Mutating a minibinder against a STAS/SEC14 domain-containing protein

The target is a STAS/SEC14 domain-containing protein from Myxococcota.

Target sequence: MVTVENREGRLIEVRQTGRVTVEELQASFPVFQRILSSKRERFVMATDWRGMRVLDSKTSEFLLGIMRDKNDRIERQVLVMDPSAVMGLQVHRLFKDAGGESRAVFESPDQARAWLDGVLTPLEMGSLRRFLTAGMAA

Starting binder: MSKKEIKKVIKEAEKAAKKANPQIKAVLEGVIAFLKDGMANFFRASLKHYAEKNPKFREMAEILEKEGATPKVAKKILKKLKKLVKKQ

Backbone model:
């Protein structure tokens, strides 16, 4: 399952759970495109992969393409994942291959929020806190 | 291509996407994303993915790979996609 939302300001909230496919990434794209078109400014992206299975190679390659395209529209991306050595390696490779220096991954939602401190407005930070808390309940 | 001409191609692609089956629509969304926001890799990856599933997209994928993601190439691919929409 893939969801994409822009609830506050420049914060994009992306949740991916289960076995994510190329078709699901493709289907979520019109929402993402609408959000990017709504403002000229760059966005801050929070991505929640808790509960997502490791991506197969075709899906990972497809996602990499999207990430490379977004480099100039995304000011920062934080990613939260479950503790997993395999997932950690996949994320590390994706972030390295995407070529952006403004990405970080954490297993701790608190560390993810702290990394965006000073980047987000108070309203955006409040939305981020609610978003990451909702992922814990799932 | 001029900014005005690009906007016209985007509108044609959006109109075609409303009539398109899911596979053709997905490739058209790649064209639109490229022309609106410069998402060249999304355009390439979408077309490559569906060309692996359906031979009808293979020629377009080859054109994009060899000639690169430019507005002129996107317009050429749109013309081919519109023909597929009519045949669906």
């Amino acid at each position: 399952m893939v969801t994409v939302e822009n609830r506050e300001g420049r914060l994009i909230e992306v949740r991916q759970t289960g076995r994510v496919t190329v078709e699901e990434l493709q289907a979520s794209f019109p929402v993402f495109q609408r959000i990017l078109s709504s403002k000229r400014e760059r966005f801050v992206m929070a991505t929640d992969w808790r509960g997502m299975r490791v991506l197969d190679s075709k899906t990972s390659e497809f996602l990499l393409g999207i990430m490379r395209d977004k480099n100039d529209r995304i000011e920062r991306q934080v990613l939260v994942m479950d503790p997993s050595a395999v997932m950690g390696l996949q994320v590390h490779r994706l972030f390295k291959d995407a070529g952006g220096e403004s990405r970080a991954v954490f297993e701790s939602p608190d560390q993810a929020r702290a990394w965006l401190d000073g980047v987000l407005t108070p309203l955006e930070m409040g939305s981020l806190r609610r978003f990451l808390t909702a992922g814990m309940a799932a | 291509m001029s900014k005005k001409e690009i906007k016209k191609v985007i509108k044609e692609a959006e109109k075609a996407a409303k009539k398109a089956n899911p596979q053709i629509k997905a490739v058209l969304e790649g064209v639109i994303a490229f022309l609106k926001d410069g998402m060249a890799n999304f355009f390439r990856a979408s077309l490559k993915h569906y060309a692996e599933k359906n031979p009808k997209f293979r020629e377009m994928a080859e054109i994009l790979e060899k000639e690169g993601a430019t507005p002129k190439v996107a317009k050429k691919i749109l013309k081919k996609l519109k023909k597929l929409v009519k045949k669906q």

Nothing here is measured in a laboratory: every structure and outcome is a computed prediction.

Q: The first design changes the binder with p.Asn41Asp, p.His49Ile and p.Pro71Ile. Asn41 touches target Gly65 and hydrogen-bonds to target Asp69, His49 touches target Val22 and hydrogen-bonds to target Glu23, and Pro71 has no steady contact. What is the verdict?

A: Predicted to be detrimental, with no reliable binding arrangement. Asp41 plausibly repels target Asp69, and isoleucine cannot replace histidine's hydrogen bond. The starting binder remains the working design.

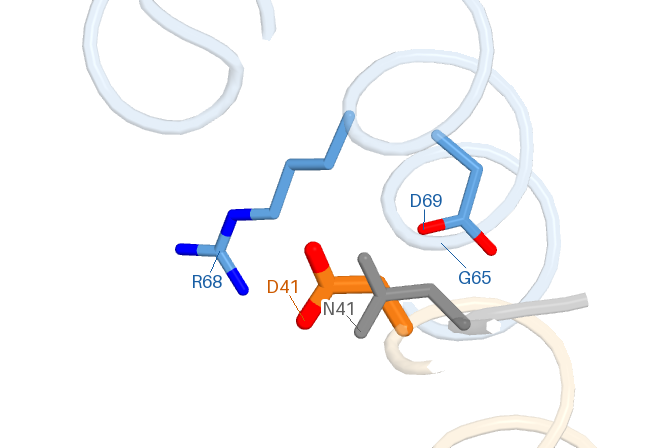
Binder p.Asn41Asp near target Gly65, Arg68 and Asp69, with the old side chain gray, the new one orange and target residues blue. Each close-up shows one of several predicted models, with close polar atoms joined by dashes; the text follows the consensus of the predictions, so the two can differ.

Q: Would p.Ala26Phe, p.Asp37Asn and p.Lys48Leu make the binder better? Ala26, in helix 2, rests against target Gln26 with a backbone hydrogen bond, loop residue Asp37 hydrogen-bonds to target Gln33, and Lys48 has no lasting contact.

A: Probably not; the prediction looks worse, and the binder's placement is uncertain. Phenylalanine may crowd a close approach, but the mutations cannot be judged separately. All are dropped.

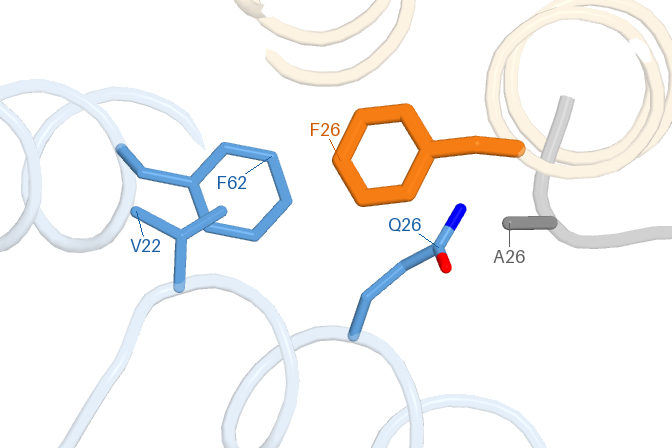
Binder p.Ala26Phe near target Val22, Gln26 and Phe62.

Q: Next come p.Ala26Leu, p.Phe42Trp and p.His49Ser. Ala26 meets target Gln26, His49 meets target Val22 and Glu23, and Phe42, in helix 3, nestles among target Gln26, Phe29, Phe62 and Ile66. What is the predicted consequence?

A: Decline. No dependable complex emerges, and none of the mutations is kept. Tryptophan may overfill the largely hydrophobic patch, though either accompanying mutation could be responsible.

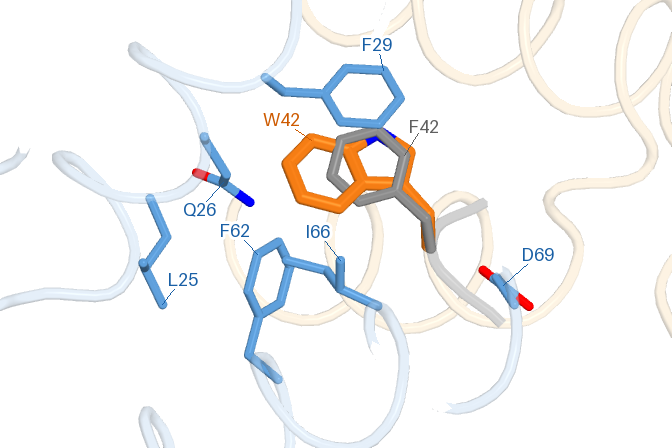
Binder p.Phe42Trp among target Leu25, Gln26, Phe29, Phe62, Ile66 and Asp69.

Q: Binder Ser46, in helix 3, hydrogen-bonds to target Gln26. Is the p.Ser46Thr variant predicted to bind less well than the working design?

A: No, comparable binding is predicted. Thr46 only grazes target Gln26 and Phe62, suggesting that the hydrogen bond matters little here. The working design stays.

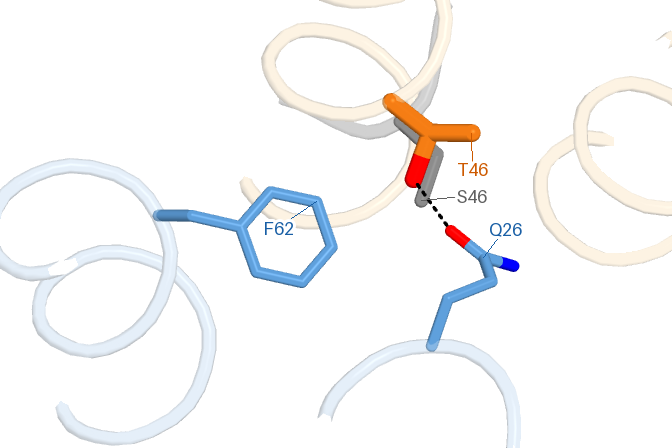
Binder p.Ser46Thr near target Gln26 and Phe62.

Q: Binder Ala26 and Asp37 hydrogen-bond to target Gln26 and Gln33, respectively. Are p.Ala26Gln and p.Asp37Ser a help, a hindrance or neither?

A: A predicted hindrance, so both are discarded. With no trustworthy complex to inspect, added bulk at binder position 26 and lost reach and charge at 37 are both possible causes.

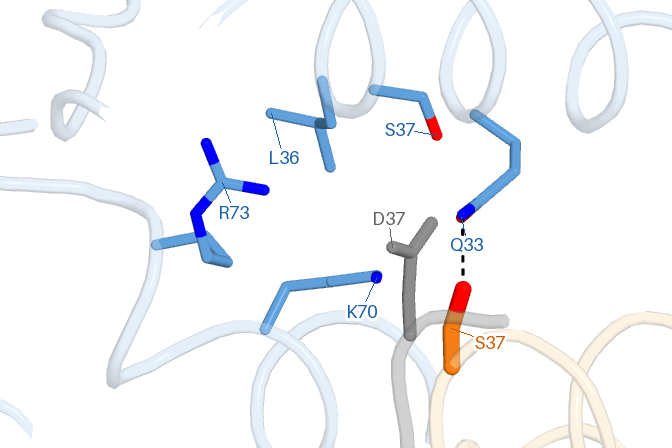
Binder p.Asp37Ser near target Gln33, Leu36, Ser37, Lys70 and Arg73.

Q: Binder Glu29 brushes target Gln26 and Pro30, Ala40 brushes target Asp69, and loop residue Ala69 has no steady contact. After p.Glu29Asp, p.Ala40Ser and p.Ala69Val, does predicted binding go down?

A: No, it is predicted to go up, and this becomes the working design. Asp29 and Ser40 keep the same faint contacts, and Val69 gains none. Binder Ala33 actually loosens from target Phe29, and Ser46 loses its hydrogen bond, so the contacts do not explain the gain.

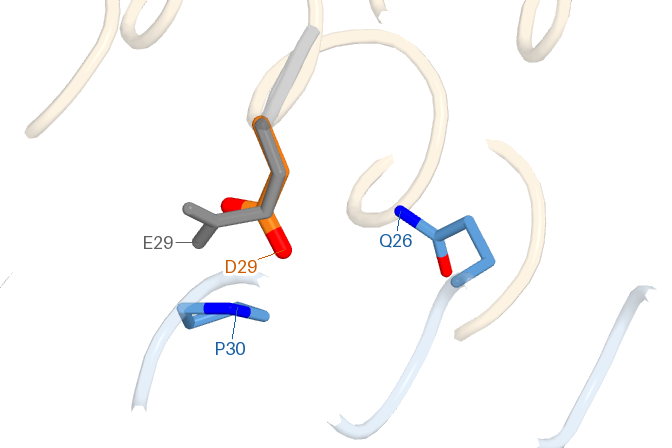
Binder p.Glu29Asp near target Gln26 and Pro30.

Q: What is the verdict on p.Ile32Leu, p.Lys36Met and p.Asn41Asp? Binder Ile32 and Lys36, in helix 2, make no regular target contact, while Asn41, in helix 3, touches target Gly65 and hydrogen-bonds to target Asp69.

A: Strongly detrimental in the prediction, which finds no convincing placement; the set is dropped. Both designs containing Asp41 fare badly, consistent with repulsion from target Asp69, although neither isolates it.

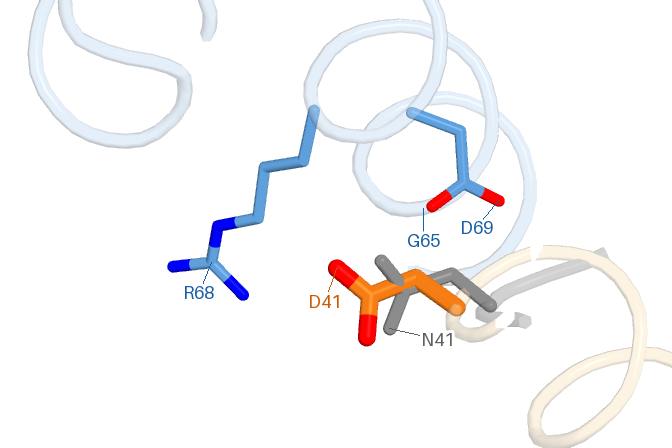
Binder p.Asn41Asp beside target Gly65, Arg68 and Asp69.

Q: Would p.Ala26Val, p.Ala33Val and p.Phe42Tyr improve the binder? Ala26's backbone hydrogen-bonds to target Gln26, Ala33 skims target Phe29 and Gln33, and Phe42 fills the patch around target Phe62 and Ile66.

A: Probably not; the prediction looks worse and leaves the complex unresolved. Every side chain grows, and tyrosine adds a hydroxyl to greasy surroundings, so crowding or buried polarity may be responsible. None carries forward.

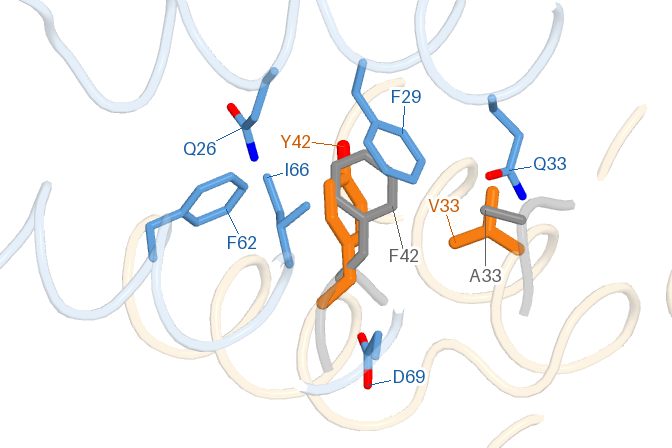
Binder p.Phe42Tyr and p.Ala33Val near target Gln26, Phe29, Gln33, Phe62, Ile66 and Asp69.

Q: Binder Met39, in the loop before helix 3, lies against target Phe29 and Asp69. What verdict describes the predicted consequence of p.Met39Ser?

A: Improvement. It is large, and this becomes the working design. Ser39 keeps both contacts and hydrogen-bonds to target Lys70. Binder Asp37 gains a salt bridge to that lysine, while Ala33 settles against target Phe29 and forms a backbone hydrogen bond to target Gln33. A small polar side chain probably lets the loop seat more closely.

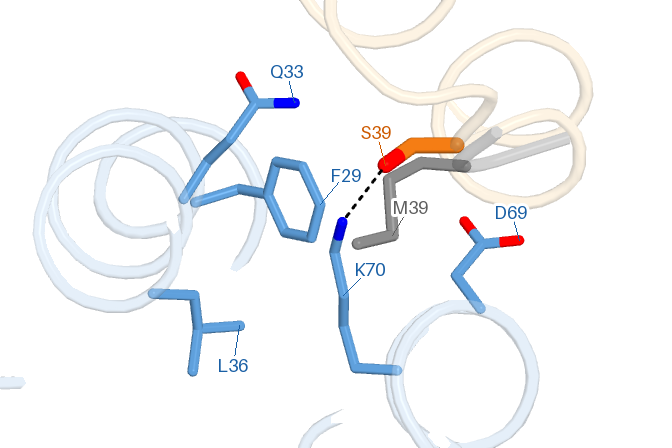
Binder p.Met39Ser near target Phe29, Gln33, Leu36, Asp69 and Lys70.

Q: In the binder's helix 3, Ser46 now only grazes target Gln26 and Phe62, and Tyr50 grazes target Glu23 and Gln26. Is weaker binding predicted with p.Ser46Thr and p.Tyr50Leu?

A: No; better binding is predicted, and both join the working design. Thr46 hydrogen-bonds to target Gln26, which Leu50 touches lightly. Binder Ala26 trades its backbone hydrogen bond for close contact with that glutamine, while Ala33 loses its backbone bond and Asp37 some contact with target Gln33. Threonine alone was neutral earlier, so the gain may reflect Leu50, the pairing or the changed background.

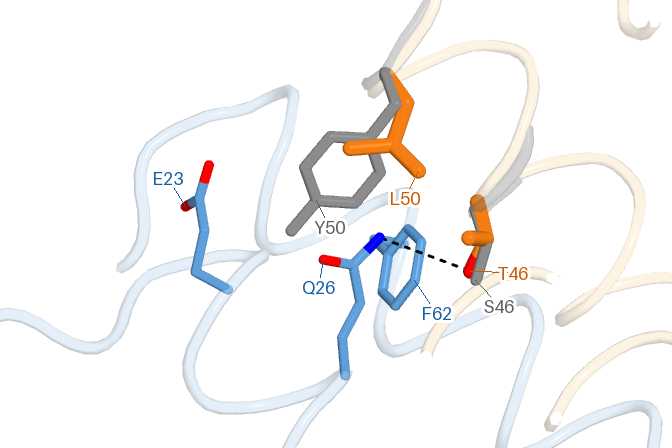
Binder p.Ser46Thr and p.Tyr50Leu near target Glu23, Gln26 and Phe62.

Q: Do p.Ser39Ala, p.Thr46Ser and p.Asn54Asp help, hinder or do neither? Ser39 touches target Asp69 and hydrogen-bonds to target Lys70, Thr46 hydrogen-bonds to target Gln26, and loop residue Asn54 has no steady contact.

A: They are predicted to hinder, and are discarded. Ser46 keeps its hydrogen bond, and Asp54 gains no contact. Ala39 still meets target Asp69, but both its bond and Asp37's salt bridge to target Lys70 vanish, suggesting that serine's hydroxyl matters as well as its size. Binder Asp29 also loses contact with target Pro30.

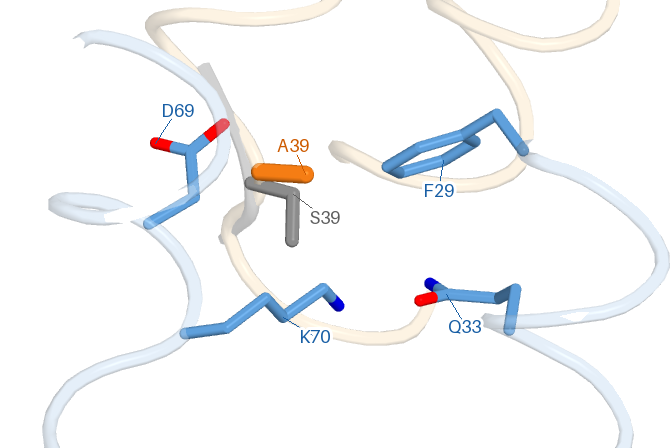
Binder p.Ser39Ala near target Phe29, Gln33, Asp69 and Lys70.

Q: Binder Ser39 hydrogen-bonds to target Lys70, and Leu50 brushes target Gln26. After p.Ser39Lys and p.Leu50Ser, does predicted binding fall?

A: Yes, it is predicted to fall sharply; no credible arrangement remains, and neither mutation is kept. Lys39 would put a long, positive side chain beside target Lys70, though Ser50 may also contribute.

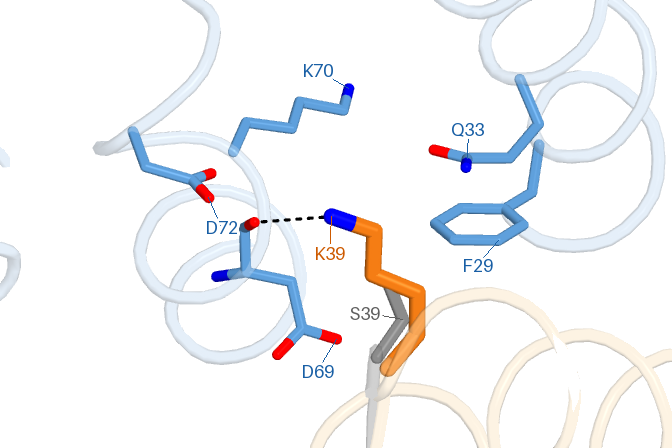
Binder p.Ser39Lys near target Phe29, Gln33, Asp69, Lys70 and Asp72.

Q: Binder Ala26 rests against target Gln26, and Glu52, in helix 3, forms a salt bridge with target Lys58. What is the verdict on p.Ala26Arg and p.Glu52Asp?

A: Predicted to be detrimental, so the working design stands. Arg26 reaches target Gln26 and Ala27, but Asp52 loses the salt bridge and binder Asp29 leaves target Pro30. Aspartate has glutamate's charge but is probably too short.

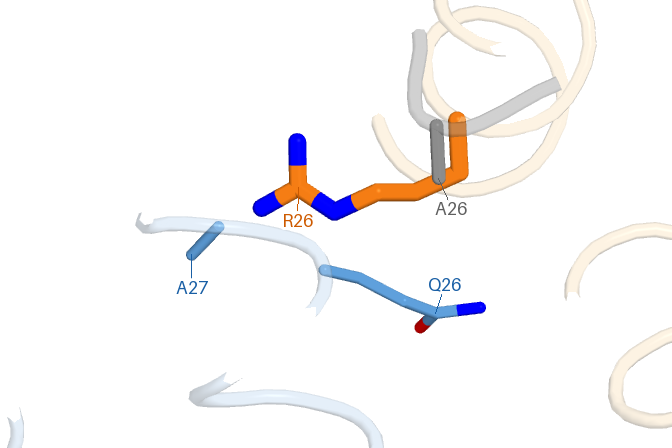
Binder p.Ala26Arg near target Gln26 and Ala27.

Q: Would p.Asp37Tyr, p.Ala45Ser and p.Glu52Arg make the binder better? Asp37 bonds to target Gln33 and Lys70, Ala45 sits against target Phe62, and Glu52 pairs with target Lys58.

A: Probably not; the prediction looks far worse, and all are dropped. Ser45 keeps its contact, but Tyr37 merely leans on target Gln33 and Ser37, and Arg52 puts positive charge beside target Lys58. Binder Ala26 and Asp29 also lose contacts. Losing both salt bridges likely explains much of the decline.

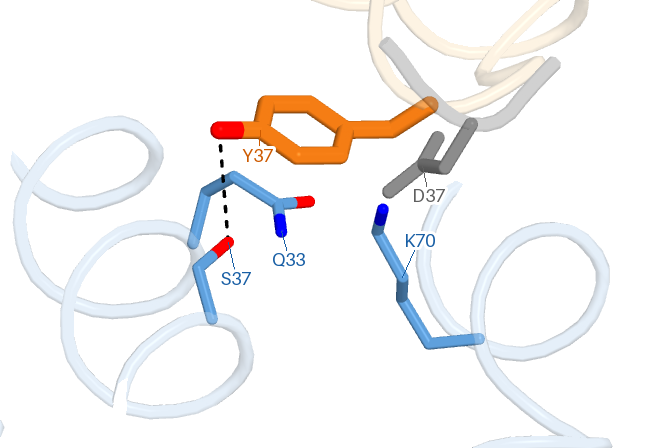
Binder p.Asp37Tyr near target Gln33, Ser37 and Lys70.

Q: Binder Asp29 touches target Pro30, Asp37 bonds to target Gln33 and Lys70, and Glu52 pairs with target Lys58. What is predicted for p.Asp29Glu, p.Asp37His and p.Glu52Asp?

A: Decline. It is steep, and none is kept. Glu29 only skims target Pro30. His37 preserves the hydrogen bond to target Gln33, but both salt bridges disappear, again the likely cost. Binder Ser39 gains contact with target Phe29, while Ala26 and Ala33 lose their close contacts.

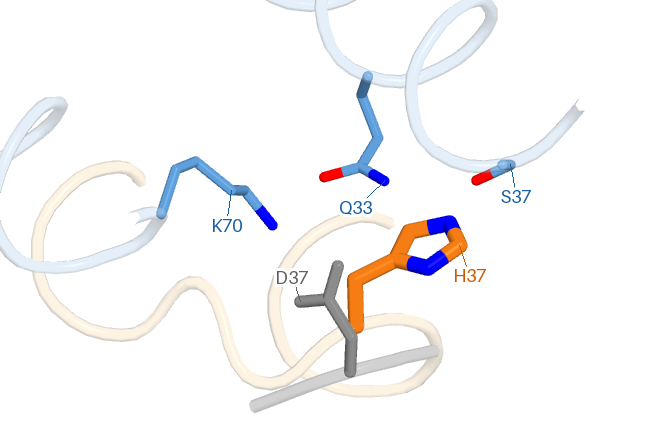
Binder p.Asp37His near target Gln33, Ser37 and Lys70.

Q: Binder Asp29 lies against target Pro30, and Thr46 hydrogen-bonds to target Gln26. Is weaker binding expected with p.Asp29Tyr and p.Thr46Val?

A: Yes, much weaker binding is predicted, and both are discarded. Tyr29 and Val46 keep the same partners, but valine lacks a hydroxyl for hydrogen bonding, and binder Phe42 loses contact with target Gln26. The hydrogen bond seemed dispensable earlier, so tyrosine's bulk may matter too.

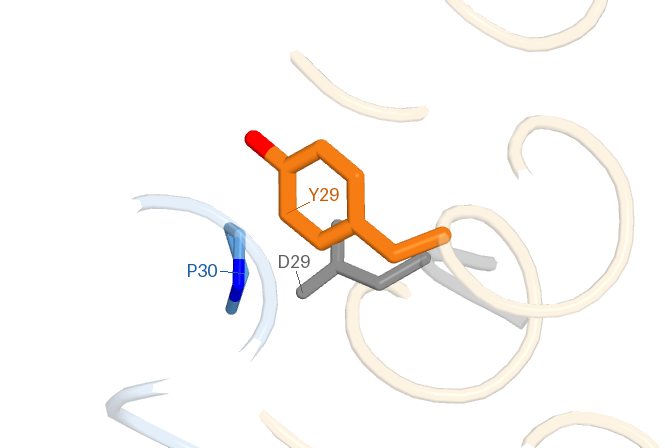
Binder p.Asp29Tyr beside target Pro30.

The best design carries p.Glu29Asp, p.Met39Ser, p.Ala40Ser, p.Ser46Thr, p.Tyr50Leu and p.Ala69Val. Its modelled interface is confident, and it is predicted to bind far better than the starting binder.

Final binder: MSKKEIKKVIKEAEKAAKKANPQIKAVLDGVIAFLKDGSSNFFRATLKHLAEKNPKFREMAEILEKEGVTPKVAKKILKKLKKLVKKQ

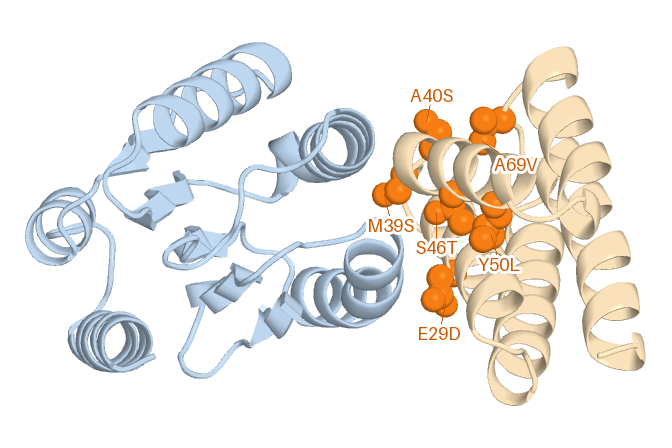
The final complex, with the target pale blue, the binder pale orange and side chains that differ from the start as orange spheres.

The predictions favor a hydrophobic center surrounded by well-matched polar groups. Binder Phe42 sits among target Phe29, Phe62 and Ile66, with Ala45 against Phe62. Small residues at binder positions 26, 29 and 33 lie along the target helix bearing Gln26, Pro30 and Gln33. Target Asp69 takes hydrogen bonds from neutral Asn41 and the backbone of binder residues 40 to 42. Thr46, accompanied by Leu50, offers a hydroxyl to target Gln26, while His49 and Lys53 engage target Glu23.

The clearest preference is for small, polar Ser39 beside target Lys70. Acidic Asp37 pairs with the same lysine, and Glu52 has the length to reach target Lys58. With the caution that most mutations are tested in groups, the predictions favor avoiding bulk at binder positions 26 and 42, negative charge at 41, positive charge at 39 or 52, and loss of either salt bridge to these lysines.